# Substitutions in a minibinder against a sigma-70 family sigma factor

The starting design was a helical minibinder of 64 residues with no well-defined position on its target, a sigma-70 family RNA polymerase sigma factor from Eubacteriales. All structures and outcomes here came from a structural model and are plausible predictions, untested by experiment.

Target sequence: MTYSEKKAWLSRYQISLKREKVLEDEIEVLRSRACRVTPALTGMPGGPSDGQSLPRAVESIQQAQQDLRDQIAQCESIRREIVEVIAHQVTDPLDNEILCRRYLCGQKWEKIAVELNYAYQYVCQRHKRAIAKLLIESYIDQR

Starting binder sequence: SMSAREREEAEDELEEKILVALVELGRRSPEMRRDALRVLAIADSGDYPAFFREAGRFFRRWVQ

A model of the two together, with the target as the first chain:
Amino acid sequence: MTYSEKKAWLSRYQISLKREKVLEDEIEVLRSRACRVTPALTGMPGGPSDGQSLPRAVESIQQAQQDLRDQIAQCESIRREIVEVIAHQVTDPLDNEILCRRYLCGQKWEKIAVELNYAYQYVCQRHKRAIAKLLIESYIDQR
Amino acid sequence: SMSAREREEAEDELEEKILVALVELGRRSPEMRRDALRVLAIADSGDYPAFFREAGRFFRRWVQ
């Protein structure tokens, strides 16, 4: 794997959290629509499409909640893979902390440098060297 | 003109802007939401070049 491919693999968790956010927002939109459904005769046989019927709104919310639960489980699975790689392969405590803050906590480089009390460029340099040493293909092949 | 470090920093900044924009645009319509979820799921596969390519297609489709 190239350096860029390793970064992409590690970035999967933070991106998965964005997908979770989109699903959370979907539920909020669906609930707002359900609260605003005009009183109408729902369930009328053979009537015009009632595209906003309350039973269908409830089913849509329930499906979105299930999709969110599935996404949360996927986020946790991705997180565990990344934690396992960092815990077993990154023995230097500073490099370990930098990678955890970046790829598990989603911290920006500036925040990492300030909180660890190191120069920004030094943190970036350590990050590059730590990523280059990772054996992600070996992990994937053995899991 | 840009060093390798400066290019990487620009790519990281672009990635963050893309992620924020996908979340925000996903609120606007069910169609945009489904498409944003599709693009975000590509990153789950680890195919980052495909993620940037499909994000570009997303913005061309919905933003202009």

Each trial made one or more substitutions in the best design so far and was compared with that design.

## The binder's helices and their charges

Trial 1 combined Glu16→Val in helix 1 with Ala43→Ile in helix 2 and was predicted to weaken binding. Both made the binder more hydrophobic, but neither the start nor the variant docked reliably, so no contacts could explain the result. The pair was dropped.

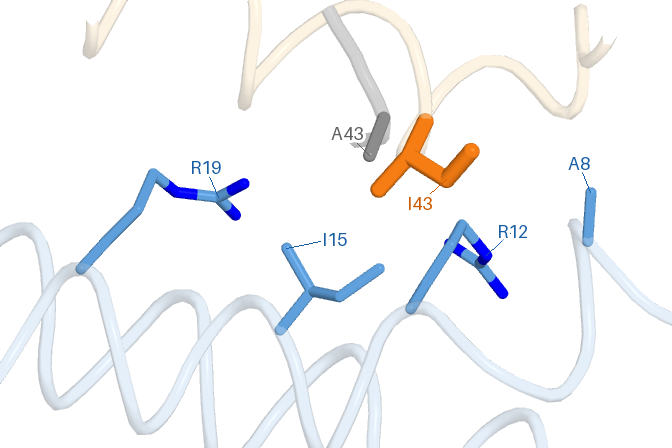
Binder Ala43→Ile near target Ala8, Arg12, Ile15 and Arg19, with the old side chain in gray, the new one in orange and target residues in blue. Dashes in these pictures mark polar contacts in a single prediction; some don't hold up in repeat predictions, and the text doesn't count them.

In trial 2, Pro30→Asp and Arg33→Lys in helix 2, Gly46→Asn in the following loop and Tyr48→Phe in helix 3 were together predicted to be harmful. The binder's placement stayed uncertain, leaving the cause unclear, and the starting design was retained.

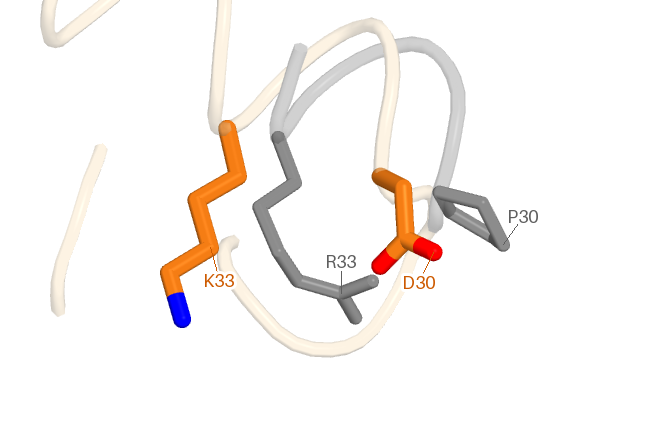
Binder Arg33→Lys and Pro30→Asp, with the old binder overlaid on the new pose and no target residue near enough to draw.

Trial 3 made Arg5→Glu and Asp12→Glu in helix 1 and was predicted to strengthen binding greatly. The binder now settled into a defined position. Its Glu12 formed salt bridges with target Lys7 and Arg102 and a hydrogen bond with target Trp109, while its Glu5 only brushed target Gln121, Cys124 and Gln125. Glutamate reaches one methylene farther than aspartate, and removing an arginine may also have suited this basic surface, but neither substitution was tested alone. Both were carried forward.

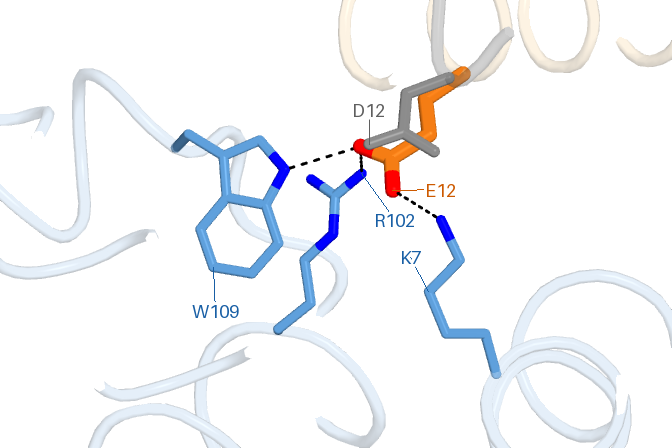
Binder Asp12→Glu with target Lys7, Arg102 and Trp109.

Asp44→Ala in helix 2, trial 4, was predicted to be very helpful. Binder Asp44 had formed a salt bridge with target Arg19, whereas alanine rested against target Ser16. Target Arg19 now packed against binder Ala41 and made a backbone hydrogen bond with binder Leu37, which also reached target Leu23. Giving up the salt bridge apparently let helix 2 seat better. Ala44 was kept.

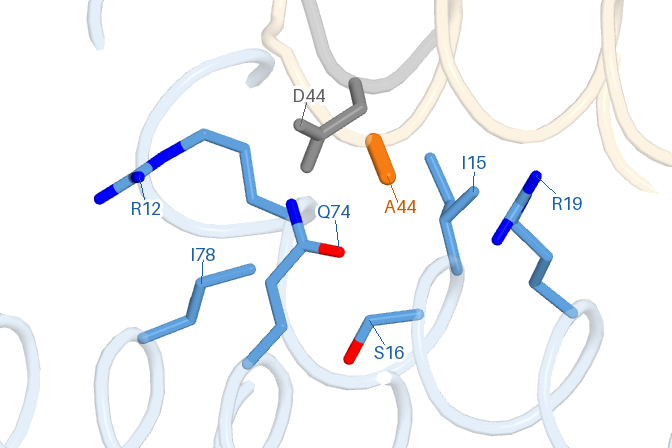
Binder Asp44→Ala among target residues including Arg12, Ile15, Ser16 and Arg19.

Trial 5, Glu13→Asp in helix 1, was predicted to be harmless, leaving binding about the same. Neither side chain held a lasting contact with the target, which probably explained why length mattered little. The best design so far kept Glu13.

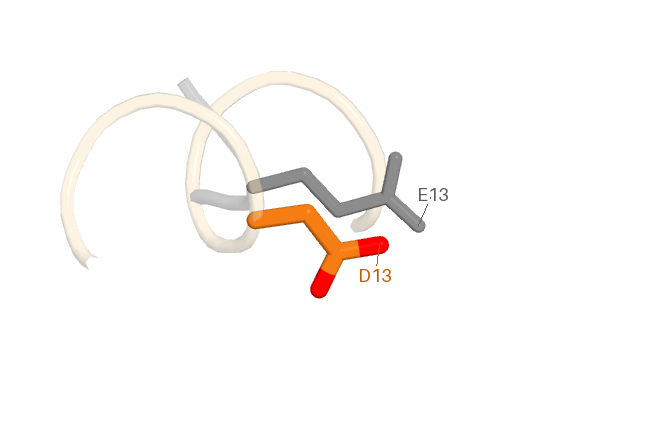
Binder Glu13→Asp, with no target residue close enough to show.

Trial 6 brought together Glu8→Arg and Glu12→Arg in helix 1 with Arg33→Gly and Leu40→Lys in helix 2, and was predicted to weaken binding severely. Binder Glu8 and Glu12 had both paired with target Lys7, binder Arg33 with target Glu26, and binder Leu40 had lain against target Lys18 and Arg19. The variant no longer docked reliably and was discarded. Positive charges facing basic residues probably caused repulsion, and glycine may have loosened the helix, though the effects could not be separated.

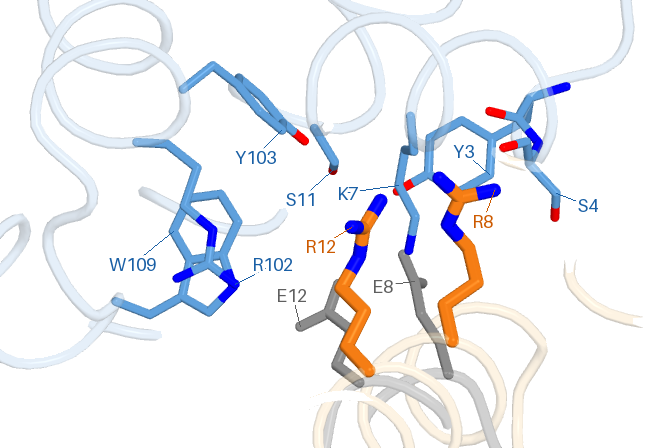
Binder Glu12→Arg and Glu8→Arg, overlaid on the earlier design's pose, near target residues including Tyr3, Lys7, Arg102 and Trp109.

## Along the target's first helix

For trial 7, Glu8→Gln in helix 1 and Leu37→Met in helix 2 were predicted to be very harmful. Binder Gln8 still touched target Tyr3 but lacked glutamate's hydrogen bond to it and the salt bridge to target Lys7. Binder Met37 kept leucine's packing partners but lost the backbone hydrogen bond with target Arg19. Binder Ala41, Ala44 and Tyr48 also lost packing, and a new salt bridge from binder Glu5 to target Lys128 evidently did not compensate. Neither substitution was kept.

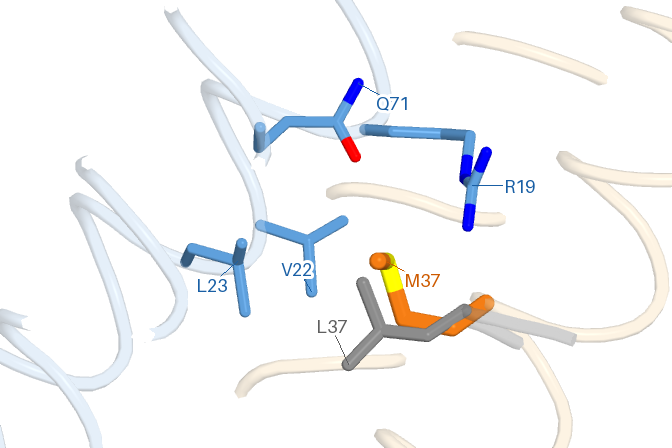
Binder Leu37→Met with target Arg19, Val22, Leu23 and Gln71.

Trial 8 placed Arg27→Pro near the end of helix 1 and was predicted to weaken binding sharply. Despite lying near the positive charge of target Lys21, the arginine had formed a salt bridge with target Asp25. Proline touched target Val22, Asp25 and Glu26 but could not pair charges, and binder Leu19, Arg33 and Leu37 lost contacts. Lacking a backbone amide hydrogen, proline may also have distorted the helix. Arg27 stayed.

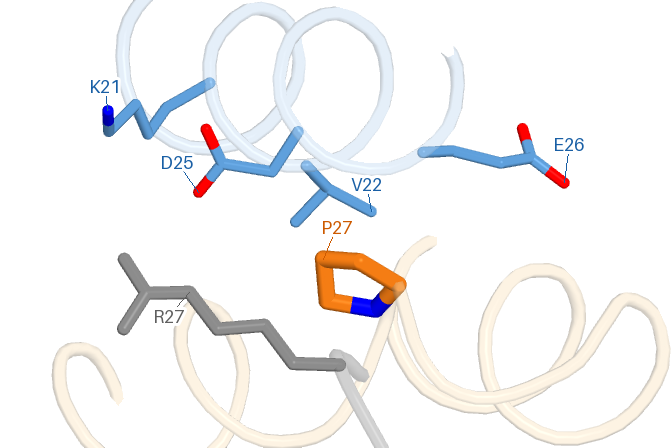
Binder Arg27→Pro beside target Lys21, Val22, Asp25 and Glu26.

Leu37→Ile in helix 2 was predicted in trial 9 to be very harmful. Leucine had fitted against target Arg19, Val22 and Leu23; with isoleucine, the binder had no dependable placement. Isoleucine has the same size but branches closer to the backbone, suggesting that shape mattered here beyond hydrophobicity. Leu37 was retained.

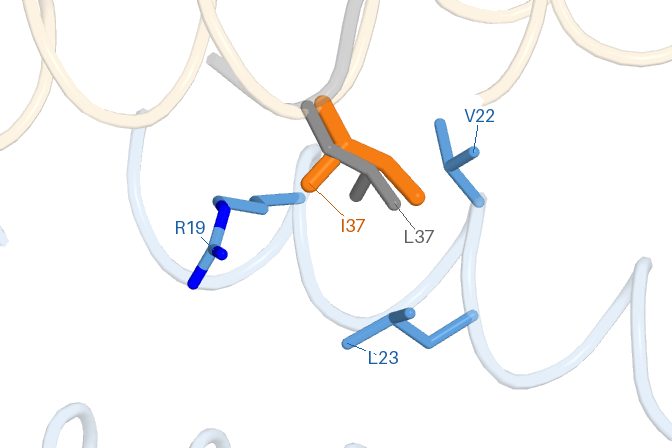
Binder Leu37→Ile with target Arg19, Val22 and Leu23.

Trial 10 tested Glu12→Leu in helix 1, which was predicted to weaken binding greatly. The salt bridges to target Lys7 and Arg102 and the hydrogen bond to target Trp109 gave way to glancing contact with Lys7 and Trp109. Binder Glu16 also lost its salt bridge to target Lys18. The site appeared to need a carboxylate, so Glu12 remained.

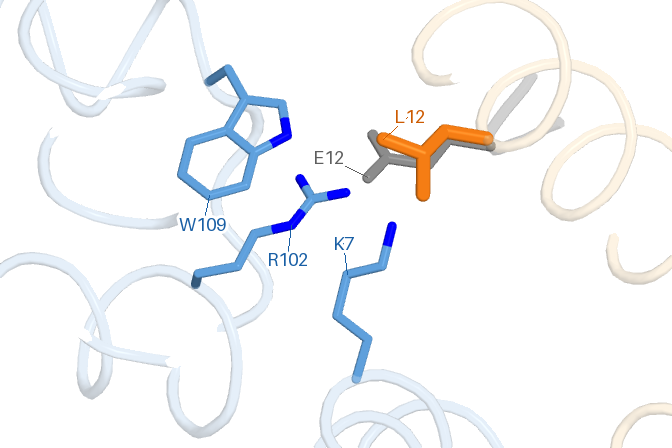
Binder Glu12→Leu facing target Lys7, Arg102 and Trp109.

## Around target Lys18 and Arg19

In trial 11, Leu19→Asp and Val23→Gln in helix 1, with Arg33→Ser and Ala41→Asp in helix 2, were predicted to be strongly harmful. The binder shifted, and its Asp19, Asp41 and Arg34 formed salt bridges with target Lys18, Arg19 and Glu26, respectively. However, binder Asp19 lacked leucine's contact with target Ile15, binder Gln23 lost valine's packing against target Lys18, Lys21 and Val22, and binder Ser33 touched only target Val22. New charge pairs seemingly could not replace the lost packing, and the set was dropped.

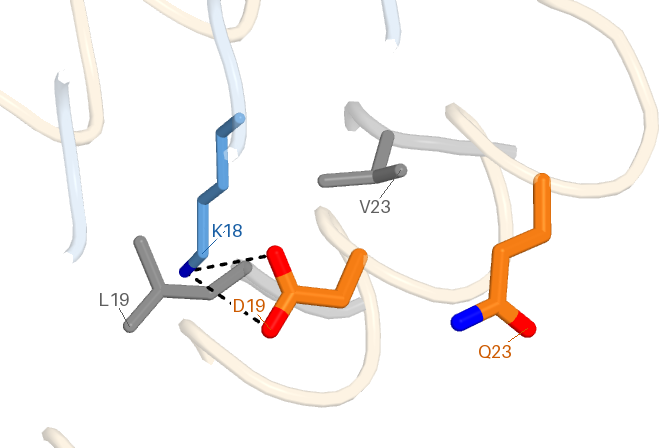
Binder Val23→Gln and Leu19→Asp near target Lys18, with the old binder overlaid on the new pose.

Trial 12, Leu40→Phe in helix 2, was predicted to weaken binding substantially. Leucine had rested against target Lys18 and Arg19, whose long side chains offer nonpolar surface as well as charge. The variant found no settled position, perhaps because the rigid ring did not fit, and was set aside.

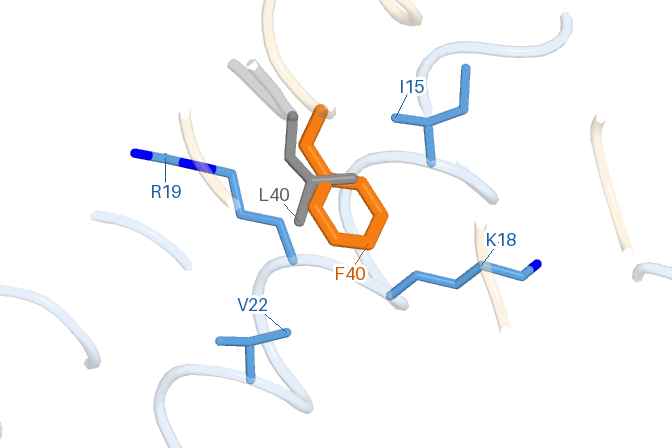
Binder Leu40→Phe with target Ile15, Lys18, Arg19 and Val22.

At the same position, Leu40→Met in trial 13 was predicted to be very harmful. Reliable docking was lost again. Because methionine is flexible and close to leucine in size, bulk alone could not explain both results; leucine's branched shape probably suited target Lys18 and Arg19. Leu40 stayed.

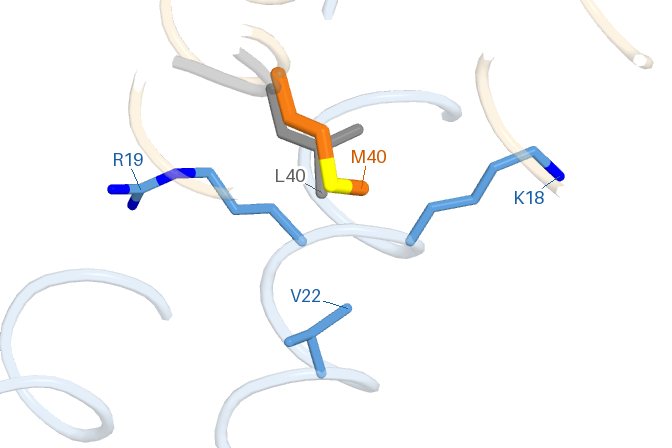
Binder Leu40→Met with target Lys18, Arg19 and Val22.

Trial 14 combined Glu5→Asp and Glu16→Leu in helix 1 with Arg33→His and Ala41→Phe in helix 2, and was predicted to weaken binding severely. It removed the side chains that had formed salt bridges with target Lys18 and Glu26, and put a large ring where alanine had met target Arg19. Any of these might have contributed, but the variant had no clear pose to inspect. None was carried forward.

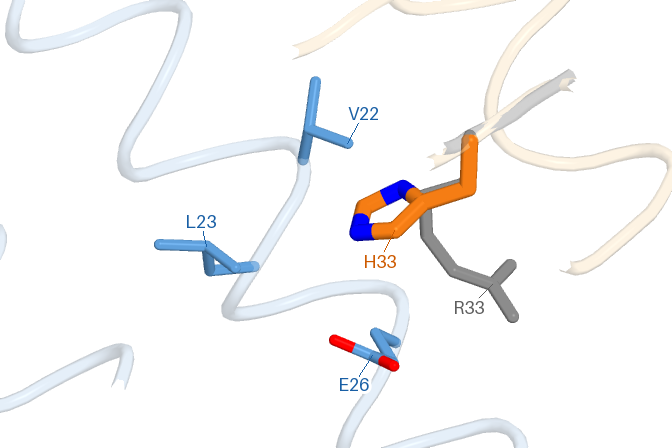
Binder Arg33→His, overlaid on the earlier design's pose, near target Val22, Leu23 and Glu26.

Leu19→Ile in helix 1, trial 15, was predicted to be highly harmful. Like leucine, isoleucine touched target Ile15 and Lys18. However, binder Val23 and Leu40 lost their packing against target Lys18, and binder Glu16 switched its salt bridge from that lysine to target Lys108. The altered branching may have disturbed this whole cluster. Leu19 was retained.

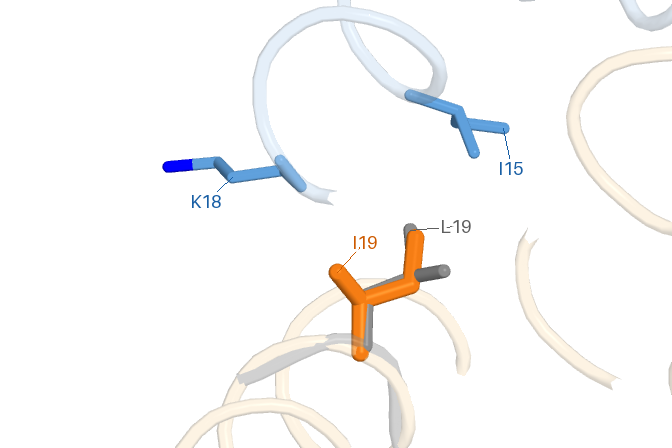
Binder Leu19→Ile against target Ile15 and Lys18.

## The surface near target Lys108 and Tyr120

Trial 16 made Glu9→Gly, Lys17→Asp and Arg28→Asn in helix 1 and Ala41→Asp in helix 2, which together were predicted to strengthen binding. Binder Asp17 formed a salt bridge with target Lys108, where lysine had made no lasting contact, and binder Asp41 paired with target Arg19. Binder Gly9 lost glutamate's hydrogen bond to target Tyr120 and only grazed that residue and target Trp109. Binder position 28 had no stable partner before or after.

Elsewhere, binder Glu5 settled against target Cys124, Gln125 and Lys128, while binder Glu12 lost its salt bridge to target Arg102, binder Leu19 its contact with target Ile15, and binder Leu37 its backbone hydrogen bond. Better charge matching plausibly outweighed these losses, but no single substitution could be credited, and Asp41 had also appeared in the harmful set of trial 11. All four were kept.

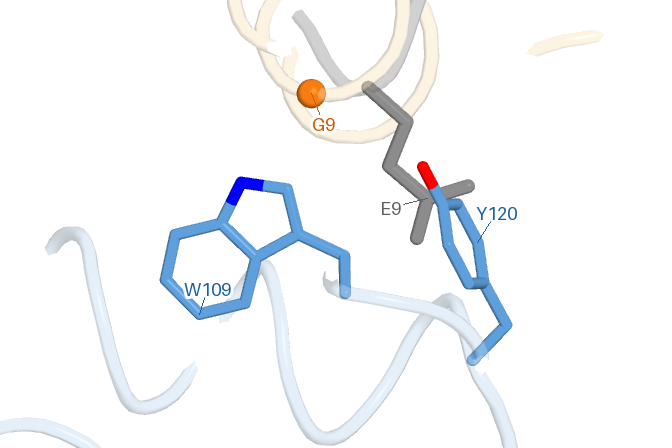
Binder Glu9→Gly near target Trp109 and Tyr120, with the old binder overlaid on the new pose.

## The whole interface

The best design overall came from trial 16 and carried Arg5→Glu, Glu9→Gly, Asp12→Glu, Lys17→Asp, Arg28→Asn, Ala41→Asp and Asp44→Ala. It was predicted to bind far more strongly than the start, with a confidently modelled interface.

Final binder sequence: SMSAEEREGAEEELEEDILVALVELGRNSPEMRRDALRVLDIAASGDYPAFFREAGRFFRRWVQ

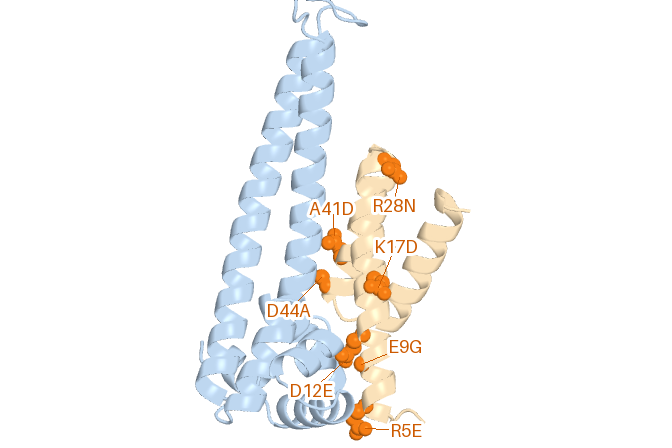
The final complex, with the target in pale blue, the binder in pale orange and side chains that differ from the start as orange spheres.

The predictions favored an acidic face on helix 1 against the target's basic residues. In the final design, binder Glu8 and Glu12 paired with target Lys7 and hydrogen-bonded to target Tyr3 and Trp109, respectively. Binder Glu5, Glu13, Glu16 and Asp17 paired in turn with target Lys128, Arg102, Lys18 and Lys108, although Glu13 had been unengaged when tested. Where the target turned acidic, at Asp25, Glu26 and Glu28, the favored binder partners were Arg27 and Arg33.

Between these regions, the predictions favored closely fitted aliphatic side chains, binder Leu19, Val23, Leu37 and Leu40, around target Lys18, Arg19 and Val22. Alanine was preferred to aspartate at binder position 44, while position 41 could accommodate aspartate in some combinations. The changes to avoid were loss of the acid at binder position 12 and probably 8, proline at 27, trading nonpolar packing for extra salt bridges, and even the conservative replacements tried for the leucines at 19, 37 and 40.